# Fitting a minibinder around an ArsR regulator's lone cysteine

The target, an ArsR family transcriptional regulator, has just one cysteine in the sequence used here. It sits at the start of a short helix, and a 92-residue minibinder approached it with two helices and the loop between them.

Target sequence: MGRMTAVLPHPERDEIRIEAVLHALADPVRLRIVRELAQSEEGMSCGVQLDLGISPSTLTHHVRTLREAGVVRVQPRGTSRISSLRRDDLDALYPGLLDGILAAPR

Starting binder: SRRRRRGDVDVELDELLDQLQDLGFANDRERARFFRLLLQDLRERGFSDREVIRFGERYYDSMEGYPERARRAIRRAIDEFREEVRRDRRRQ

Folding the sequences together gives this model.
């Protein structure tokens, strides 16, 4: 098996900060990414995100911002990576926050 | 200023190359589709054709150890971009 996708660093649950989470979510594109991830039980590849019209060069920044804040987990899946919400962590730290954001009409 | 300097270009493209590690693709076709769109997006953002090609080659080099099929798809995308650049120059 050739070179495999490396595991990326993520903040542990106790390293997540509310101001970083709020900053990561304070962007229309990142909110759209989060909404799409919320509807995916197995996670998403970035190809799905491109179909939403997100610029390829900015998508990388958005995904990293969400990962570093602890909102998104990027995990290896075969030779690729899949993004998913860290719902369990966010619900444990901030009950109701993610649900409230996802229910917002805009 | 909105004008890019050479040092700023190197930093911006180095960060982008690193950030690409955060992305996952379902298969080789999805990766190649994303990559083709990325090269065009960089061109539209004002990077020179030389800068975009160099970035693409660096991405290809970062795929050392990937399955050959995946690497070939990216090589093909770079070659297509080089061909497009040559065609555009002939029209000028």
């Amino acid at each position: 098996m050739g070179r495999m996708t490396a595991v990326l660093p993520h903040p542990e649950r106790d390293e997540i900060r509310i101001e970083a989470v709020l900053h990561a979510l304070a962007d229309p594109v990142r909110l759209r990414i989060v909404r799409e991830l919320a509807q995916s039980e197995e996670g998403m590849s970035c190809g799905v995100q491109l179909d939403l019209g997100i610029s390829p060069s900015t998508l990388t920044h958005h995904v990293r911002t969400l990962r570093e804040a602890g909102v998104v987990r990027v995990q290896p899946r075969g030779t690729s990576r899949i993004s998913s919400l860290r719902r369990d962590d966010l619900d444990a730290l901030y009950p109701g926050l993610l649900d409230g954001i996802l229910a917002a009409p805009r | 200023s909105r004008r890019r300097r050479r040092g700023d270009v190197d930093v911006e493209l180095d960060e982008l190359l690193d950030q690409l590690q955060d992305l996952g693709f379902a298969n080789d076709r999805e990766r190649a589709r994303f990559f083709r769109l990325l090269l065009q997006d960089l061109r539209e953002r004002g990077f020179s054709d030389r800068e975009v090609i160099r970035f693409g080659e660096r991405y290809y080099d970062s795929m050392e150890g990937y399955p050959e099929r995946a690497r070939r798809a990216i090589r093909r995308a770079i070659d297509e971009f080089r061909e497009e650049v040559r065609r555009d120059r002939r029209r000028q």

Every structure and outcome described here was predicted by computer, and none was measured. Each design added one or two swaps to the current lead, meaning the best design up to that point.

## D41F and Y66D

Asp41, in the binder's second helix, hydrogen-bonded to the target's Ser55 and Ser57 and rested against Pro56. The binder's Tyr66, in a loop, only grazed target Arg3. Changing them to phenylalanine and aspartate was predicted to weaken binding greatly.

No reliable bound arrangement emerged. A phenyl ring cannot replace aspartate's hydrogen bonds, which may explain the loss, although Y66D could also have contributed.

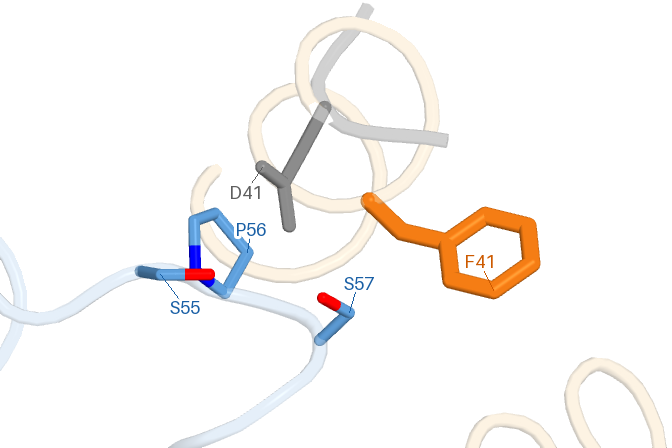
D41F laid onto the earlier design's pose, with the old side chain in gray, the new one in orange, and target Ser55, Pro56 and Ser57 in blue. Each close-up shows one of several predicted models, with close polar atoms joined by dashes; only those that persist from model to model count as bonds in the text.

## L16Q and Q19L

In the binder's first helix, Leu16 touched target Ser57, while Gln19 lay across target Thr60, His61 and Arg64 and hydrogen-bonded to the threonine. Trading their side chains was predicted to strengthen binding, and this design became the current lead.

Gln16 now hydrogen-bonded to Thr60 and the Ser57 backbone, and Leu19 covered the same residues as its predecessor. The exchange plausibly put a polar group near more partners and a greasy one where packing sufficed.

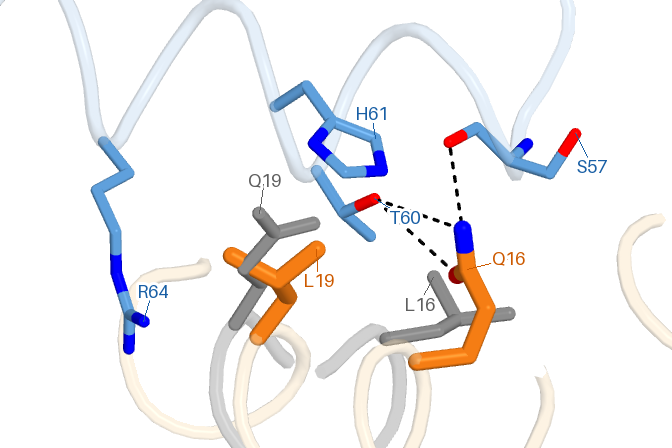
L16Q and Q19L beside target Ser57, Thr60, His61 and Arg64.

## L23M

Leu23, in the binder's connecting loop, nestled against target Cys46, Thr60 and Val63. With methionine there, predicted binding was essentially unchanged, and the current lead kept leucine.

Met23 touched Cys46 and Thr60 but not Val63, and target Arg64 switched salt-bridge partners from the binder's Asp18 and Asp22 to Glu15. One hydrophobic side chain apparently stood in for the other.

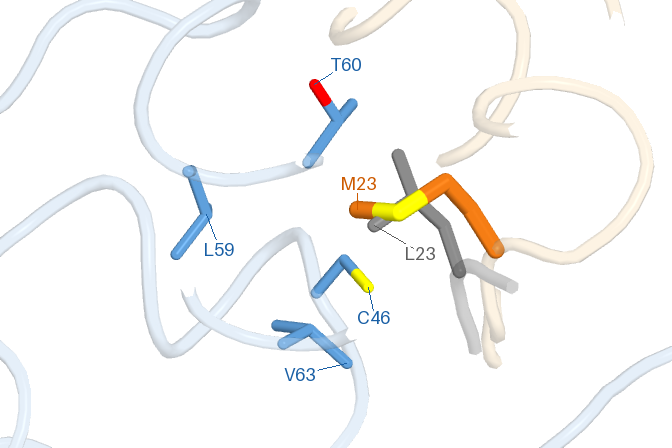
L23M among target Cys46, Leu59, Thr60 and Val63.

## Q16L and R31A

Leucine replaced the binder's Gln16, which bonded to target Ser57 and Thr60. Alanine replaced second-helix Arg31, which hydrogen-bonded to target Ser80 and the Thr79 backbone. The pair was computed to be unfavorable and was dropped.

Leu16 only brushed the target, and Ala31 made no lasting contact. Lost hydrogen bonds at either position could account for the result.

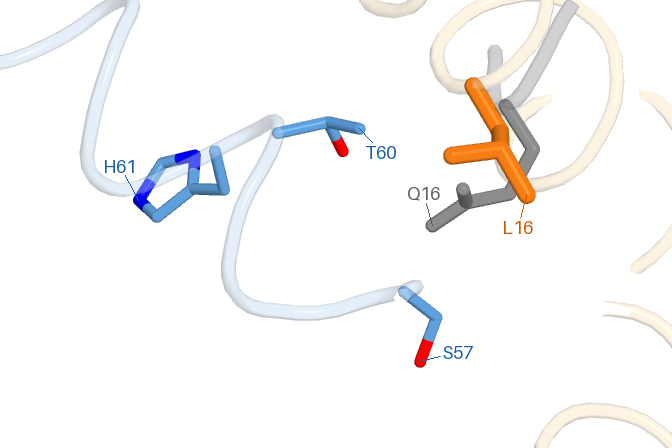
Q16L next to target Ser57, Thr60 and His61.

## F34I and D41Y

On the binder's second helix, Phe34 covered a hydrophobic patch of target Cys46, Leu50 and Pro56, and Asp41 bonded to both the side chain and backbone of target Ser57. Substituting isoleucine and tyrosine was predicted to be very harmful.

The binder could not be placed with confidence. Isoleucine may have covered too little of the patch, or tyrosine may have been too bulky for the aspartate's niche.

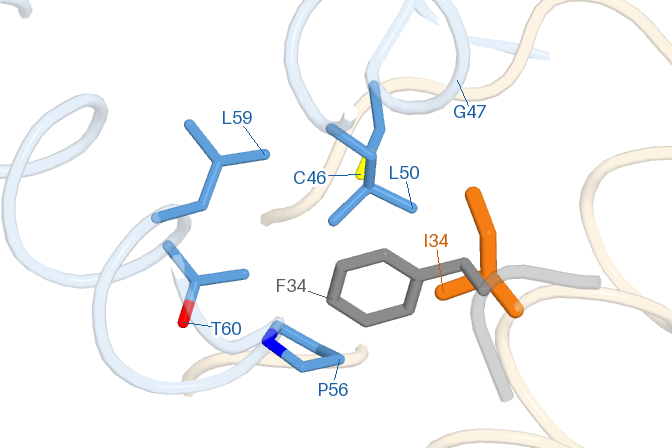
F34I with target residues including Cys46, Leu50 and Pro56.

## Q21W

Gln21, near the end of the binder's first helix, touched target Met1 and used its backbone to hydrogen-bond to target Arg81. Tryptophan was predicted to be harmless but brought no gain, so it was not kept.

Trp21 leaned on target Arg3 instead, and the bond to Arg81 survived. A position working mainly through its backbone can probably accept quite different side chains.

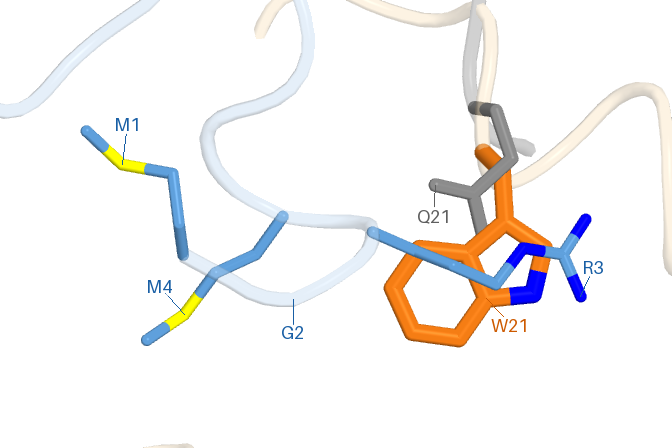
Q21W near target Met1, Gly2, Arg3 and Met4.

## F25D

The binder's loop residue Phe25 lay against target Cys46, while its backbone bonded to target Ser80 and the Arg81 backbone. With aspartate in its place, predicted binding was reduced, and phenylalanine stayed.

Asp25 lost those interactions and merely skimmed target Thr79 and Ser80. A charged group is a poor substitute for a ring on a nonpolar surface, and the ring may also have held the loop's backbone in position.

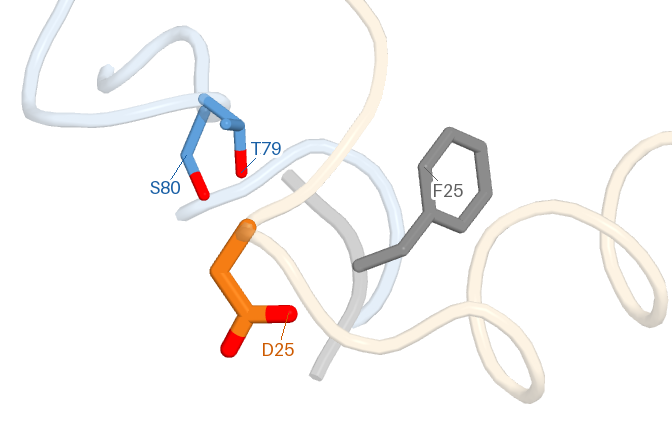
F25D near target Thr79 and Ser80, with the old binder laid onto the new pose.

## G24A

Next door in the binder's loop, Gly24 formed a backbone-to-backbone hydrogen bond with target Cys46. The swap to alanine was predicted to be helpful and entered the current lead.

Ala24 kept that bond and added packing against Arg81 and Ile82 on a target strand. Its methyl group probably filled a small gap, and alanine may also have made the loop less floppy.

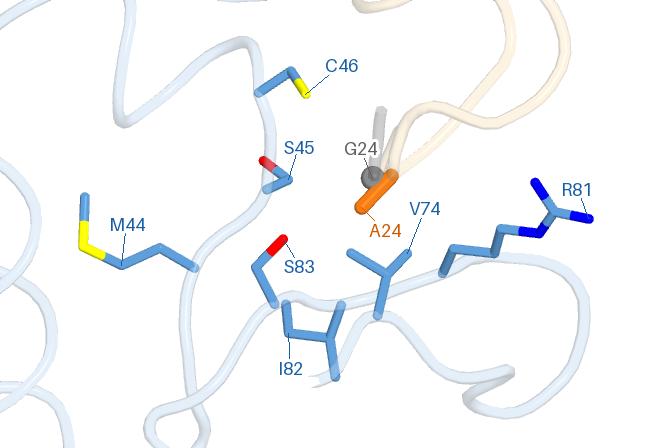
G24A surrounded by target residues including Cys46, Arg81 and Ile82.

## R45K

Arg45, on the binder's second helix, touched and hydrogen-bonded to target Ser57. Lysine left predicted binding about the same, and arginine was retained.

Lys45 still bonded to Ser57, suggesting that either long, positively charged donor could do this job.

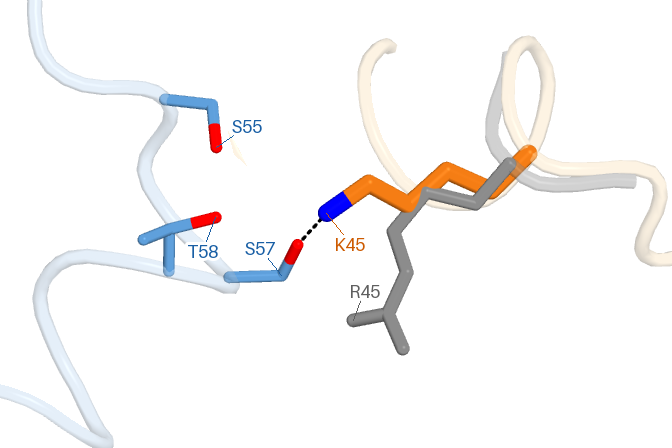
R45K beside target Ser55, Ser57 and Thr58.

## D22L and F34W

Asp22, at the end of the binder's first helix, touched target Leu8 and bonded through its backbone to target Arg81. The binder's Phe34 by now contacted target Cys46, Leu50, Pro56, Leu59 and Thr60. Introducing leucine and tryptophan was computed to be strongly unfavorable.

There was no trustworthy complex to inspect. Tryptophan may have overfilled the patch, or leucine may have been ill suited to the target's nearby arginines.

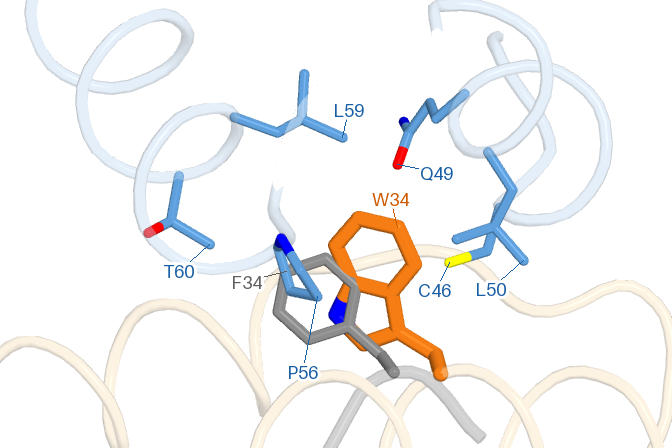
F34W among target Cys46, Gln49, Leu50, Pro56, Leu59 and Thr60.

## L19Q and Y66E

The binder's Leu19, spanning target Thr60, His61 and Arg64, went back to glutamine, and Tyr66, in faint contact with target Arg3, became glutamate. Predicted binding was sharply reduced, and the current lead stood.

The binder's placement was too uncertain for contacts to explain the drop or separate the two swaps.

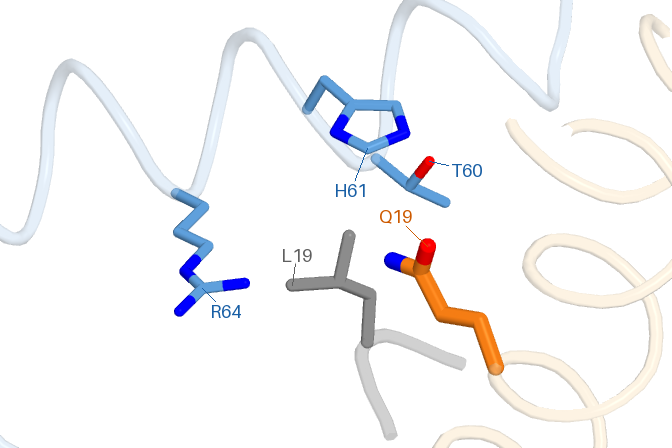
L19Q laid onto the earlier design's pose, beside target Thr60, His61 and Arg64.

## Q16L and A24G

Two binder positions returned to their starting residues. Gln16 had been hydrogen-bonding to target Ser57, Thr60 and His61, and Ala24 had been tucked against target Arg81 and Ile82. Together the swaps were predicted to weaken binding substantially, and neither was kept.

Leu16 touched Thr60 without hydrogen bonds, and Gly24 retained only its backbone bond to target Cys46. This fitted the earlier gain from alanine alone, though the share due to position 16 remained unknown.

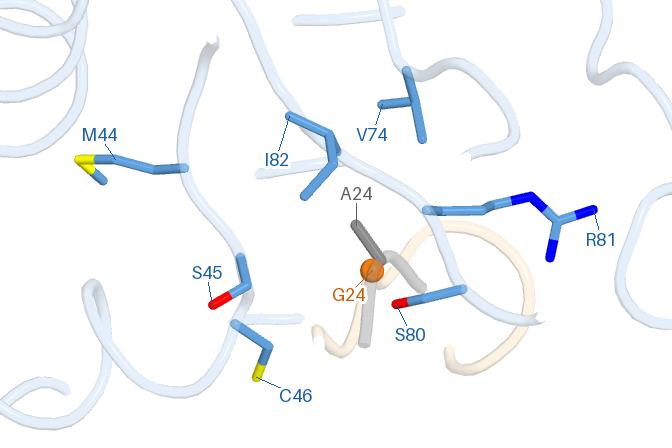
A24G with target residues including Cys46, Arg81 and Ile82.

## D22E

In the current lead, Asp22 contacted target Leu8 and Arg81 but formed no salt bridge. Lengthening it to glutamate was computed to be favorable, and the swap was carried forward.

Glu22 still touched Leu8 and paired with target Arg64 and Arg67. Aspartate had made those bridges in the starting design, so the extra carbon probably just made them easier to form in this setting.

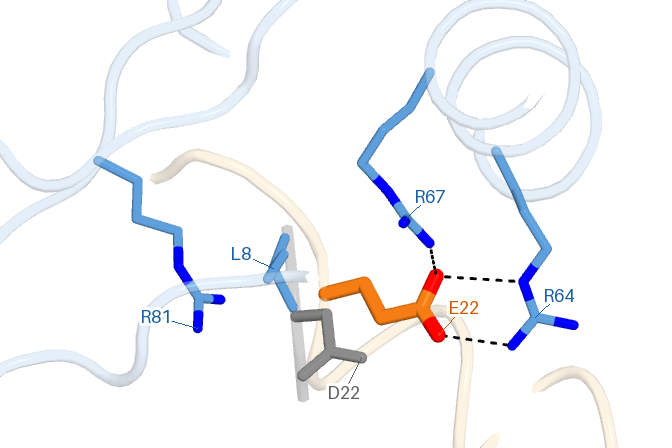
D22E with target Leu8, Arg64, Arg67 and Arg81.

## L19Q and E22D

Glutamine replaced the binder's Leu19, which rested on target Thr60, His61 and Arg64, and aspartate replaced Glu22, the partner of target Arg64 and Arg67. The combination was predicted to be harmful and was set aside.

Gln19 regained its bond to Thr60, and Asp22 held on to the salt bridges while leaving target Leu8. However, target His61 lost hydrogen bonds from the binder's Glu12 and Gln16, and Arg64 lost its bridge to binder Glu15. The cost may have come from a shift along the first helix.

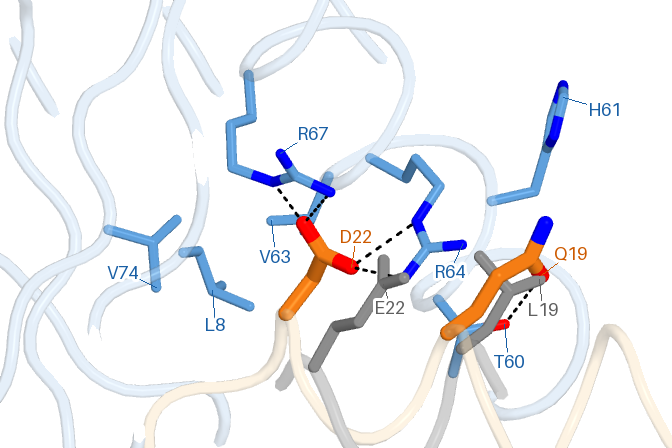
L19Q and E22D with target residues including Thr60, His61, Arg64 and Arg67.

## D18L and L38M

The binder's Asp18, on the first helix, scarcely reached target Arg64, while Leu38, on the second, sat against target Pro56 and Ser57. With leucine and methionine respectively, predicted binding was reduced, so the current lead remained.

Both new residues made the same contacts as the old ones, leaving no clear local explanation. Elsewhere, the binder's Glu12 and Glu15 lost their polar links to target His61 and Arg64.

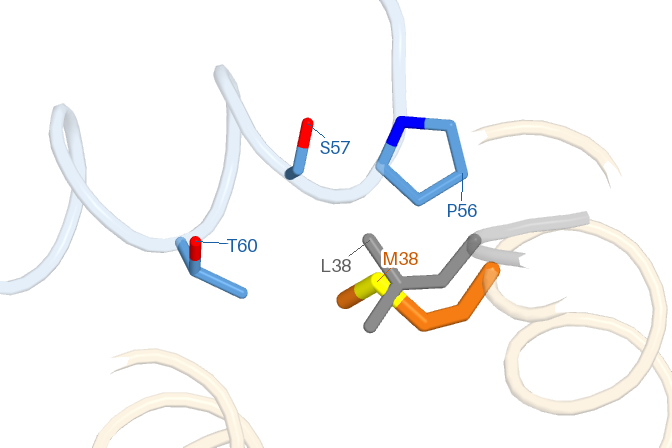
L38M beside target Pro56, Ser57 and Thr60.

## E30T

Glu30, early in the binder's second helix, hydrogen-bonded to target Ser45 and the backbone of Gly47, the residues flanking the cysteine. Threonine was predicted to weaken binding severely, and glutamate stayed.

Thr30 made neither bond and hardly reached Gly47. Exposed backbone NH groups at the start of a helix suit a carboxylate, and threonine likely lacked both the length and the charge to use this spot.

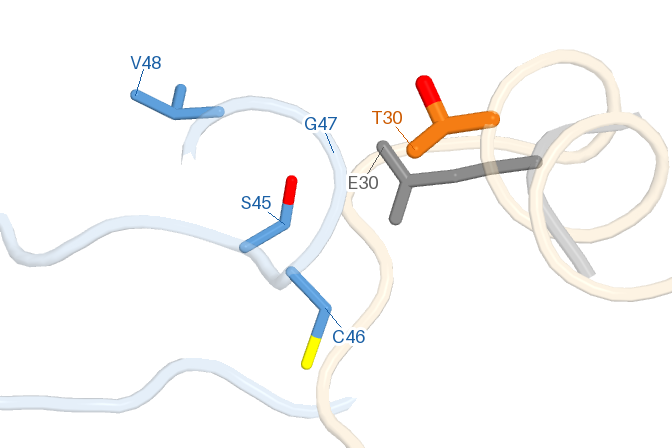
E30T facing target Ser45, Cys46, Gly47 and Val48.

## L23M and Y66E

Methionine again replaced the binder's Leu23, which touched target Cys46, Thr60 and Val63. Glutamate replaced Tyr66, which had no stable target contact. Predicted binding was improved, and this design became the current lead.

Met23 kept leucine's partners, reached target Leu59 and made a backbone hydrogen bond to target Arg81, while Glu66 touched target Gly2. Fuller packing may have helped, but neither swap could be credited alone. L23M had been neutral in an earlier lead and Y66E had appeared in a much poorer design, so context seemed to matter.

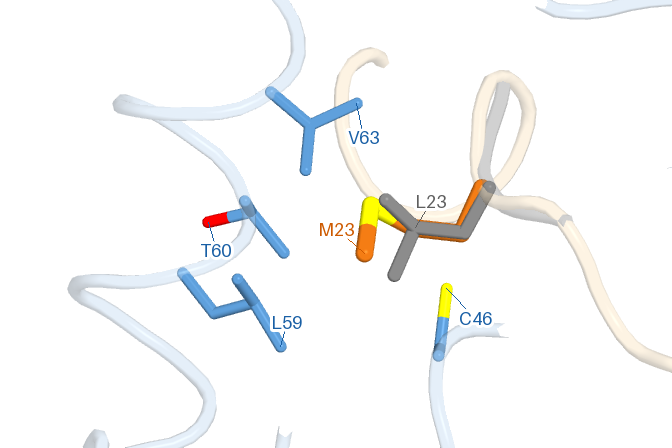
L23M against target Cys46, Leu59, Thr60 and Val63.

## E22Q and D28K

The binder's Glu22, bridged to target Arg64 and Arg67, became glutamine. Its second-helix Asp28, lightly touching target Met4, became lysine. The pair was computed to be highly unfavorable and was discarded.

No dependable binding mode was found. Removing negative charges and adding a positive one plausibly worked against this arginine-bearing site, though the swaps were not tested separately.

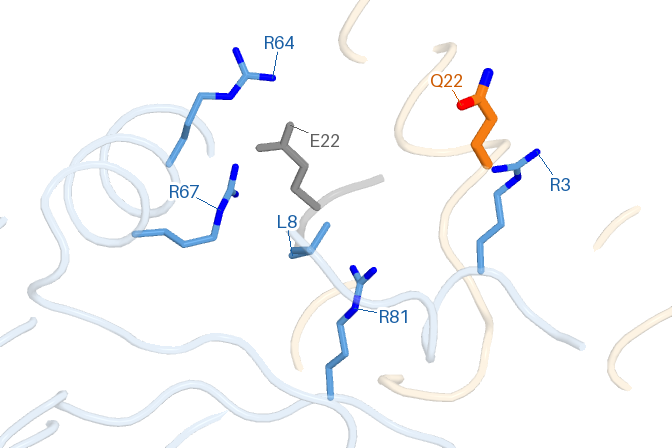
E22Q laid onto the earlier design's pose, with target residues including Leu8, Arg64 and Arg67.

## The best design: L16Q, Q19L, D22E, L23M, G24A and Y66E

The design carrying these six swaps was the best overall. It was predicted to bind far better than the starting binder, and its interface was modelled with confidence.

Final binder: SRRRRRGDVDVELDEQLDLLQEMAFANDRERARFFRLLLQDLRERGFSDREVIRFGERYYDSMEGEPERARRAIRRAIDEFREEVRRDRRRQ

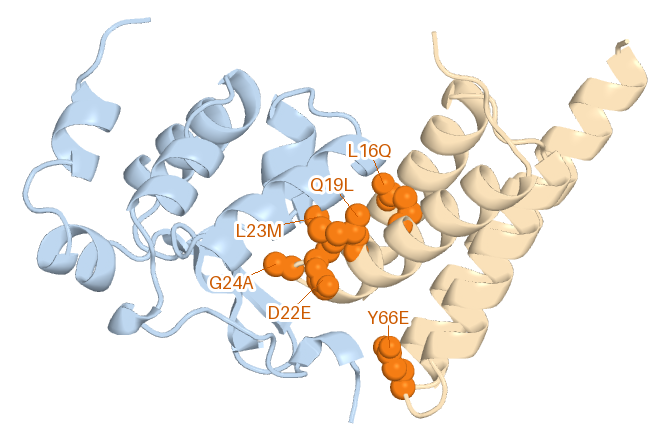
The whole final complex, with the target in pale blue, the binder in pale orange and the side chains that differ from the start as orange spheres.

## What this target wants from a binder

The predictions favored a hydrophobic collar around target Cys46, built from the binder's Met23 (or leucine), Phe25 and Phe34. Alanine was preferred over glycine at binder position 24, where the loop met the target's backbone, and Glu30 supplied a long acidic side chain for target Ser45 and Gly47. Single swaps made the evidence clearest for Ala24, Phe25 and Glu30.

Along the target helix from Pro56 to Arg67, the predictions favored glutamate at binder position 22, facing the arginines. They also favored a hydrogen-bonding glutamine at 16, leucine at 19 and a small acidic residue at 41, though these preferences came from paired swaps. Binder positions 21 and 45 tolerated the alternatives tried.

The predictions argued against putting aspartate at binder position 25 or shortening Glu30 to threonine. With less certainty about the individual swaps, they also argued against resizing Phe34, placing an aromatic ring at 41 or removing the negative charge at 22.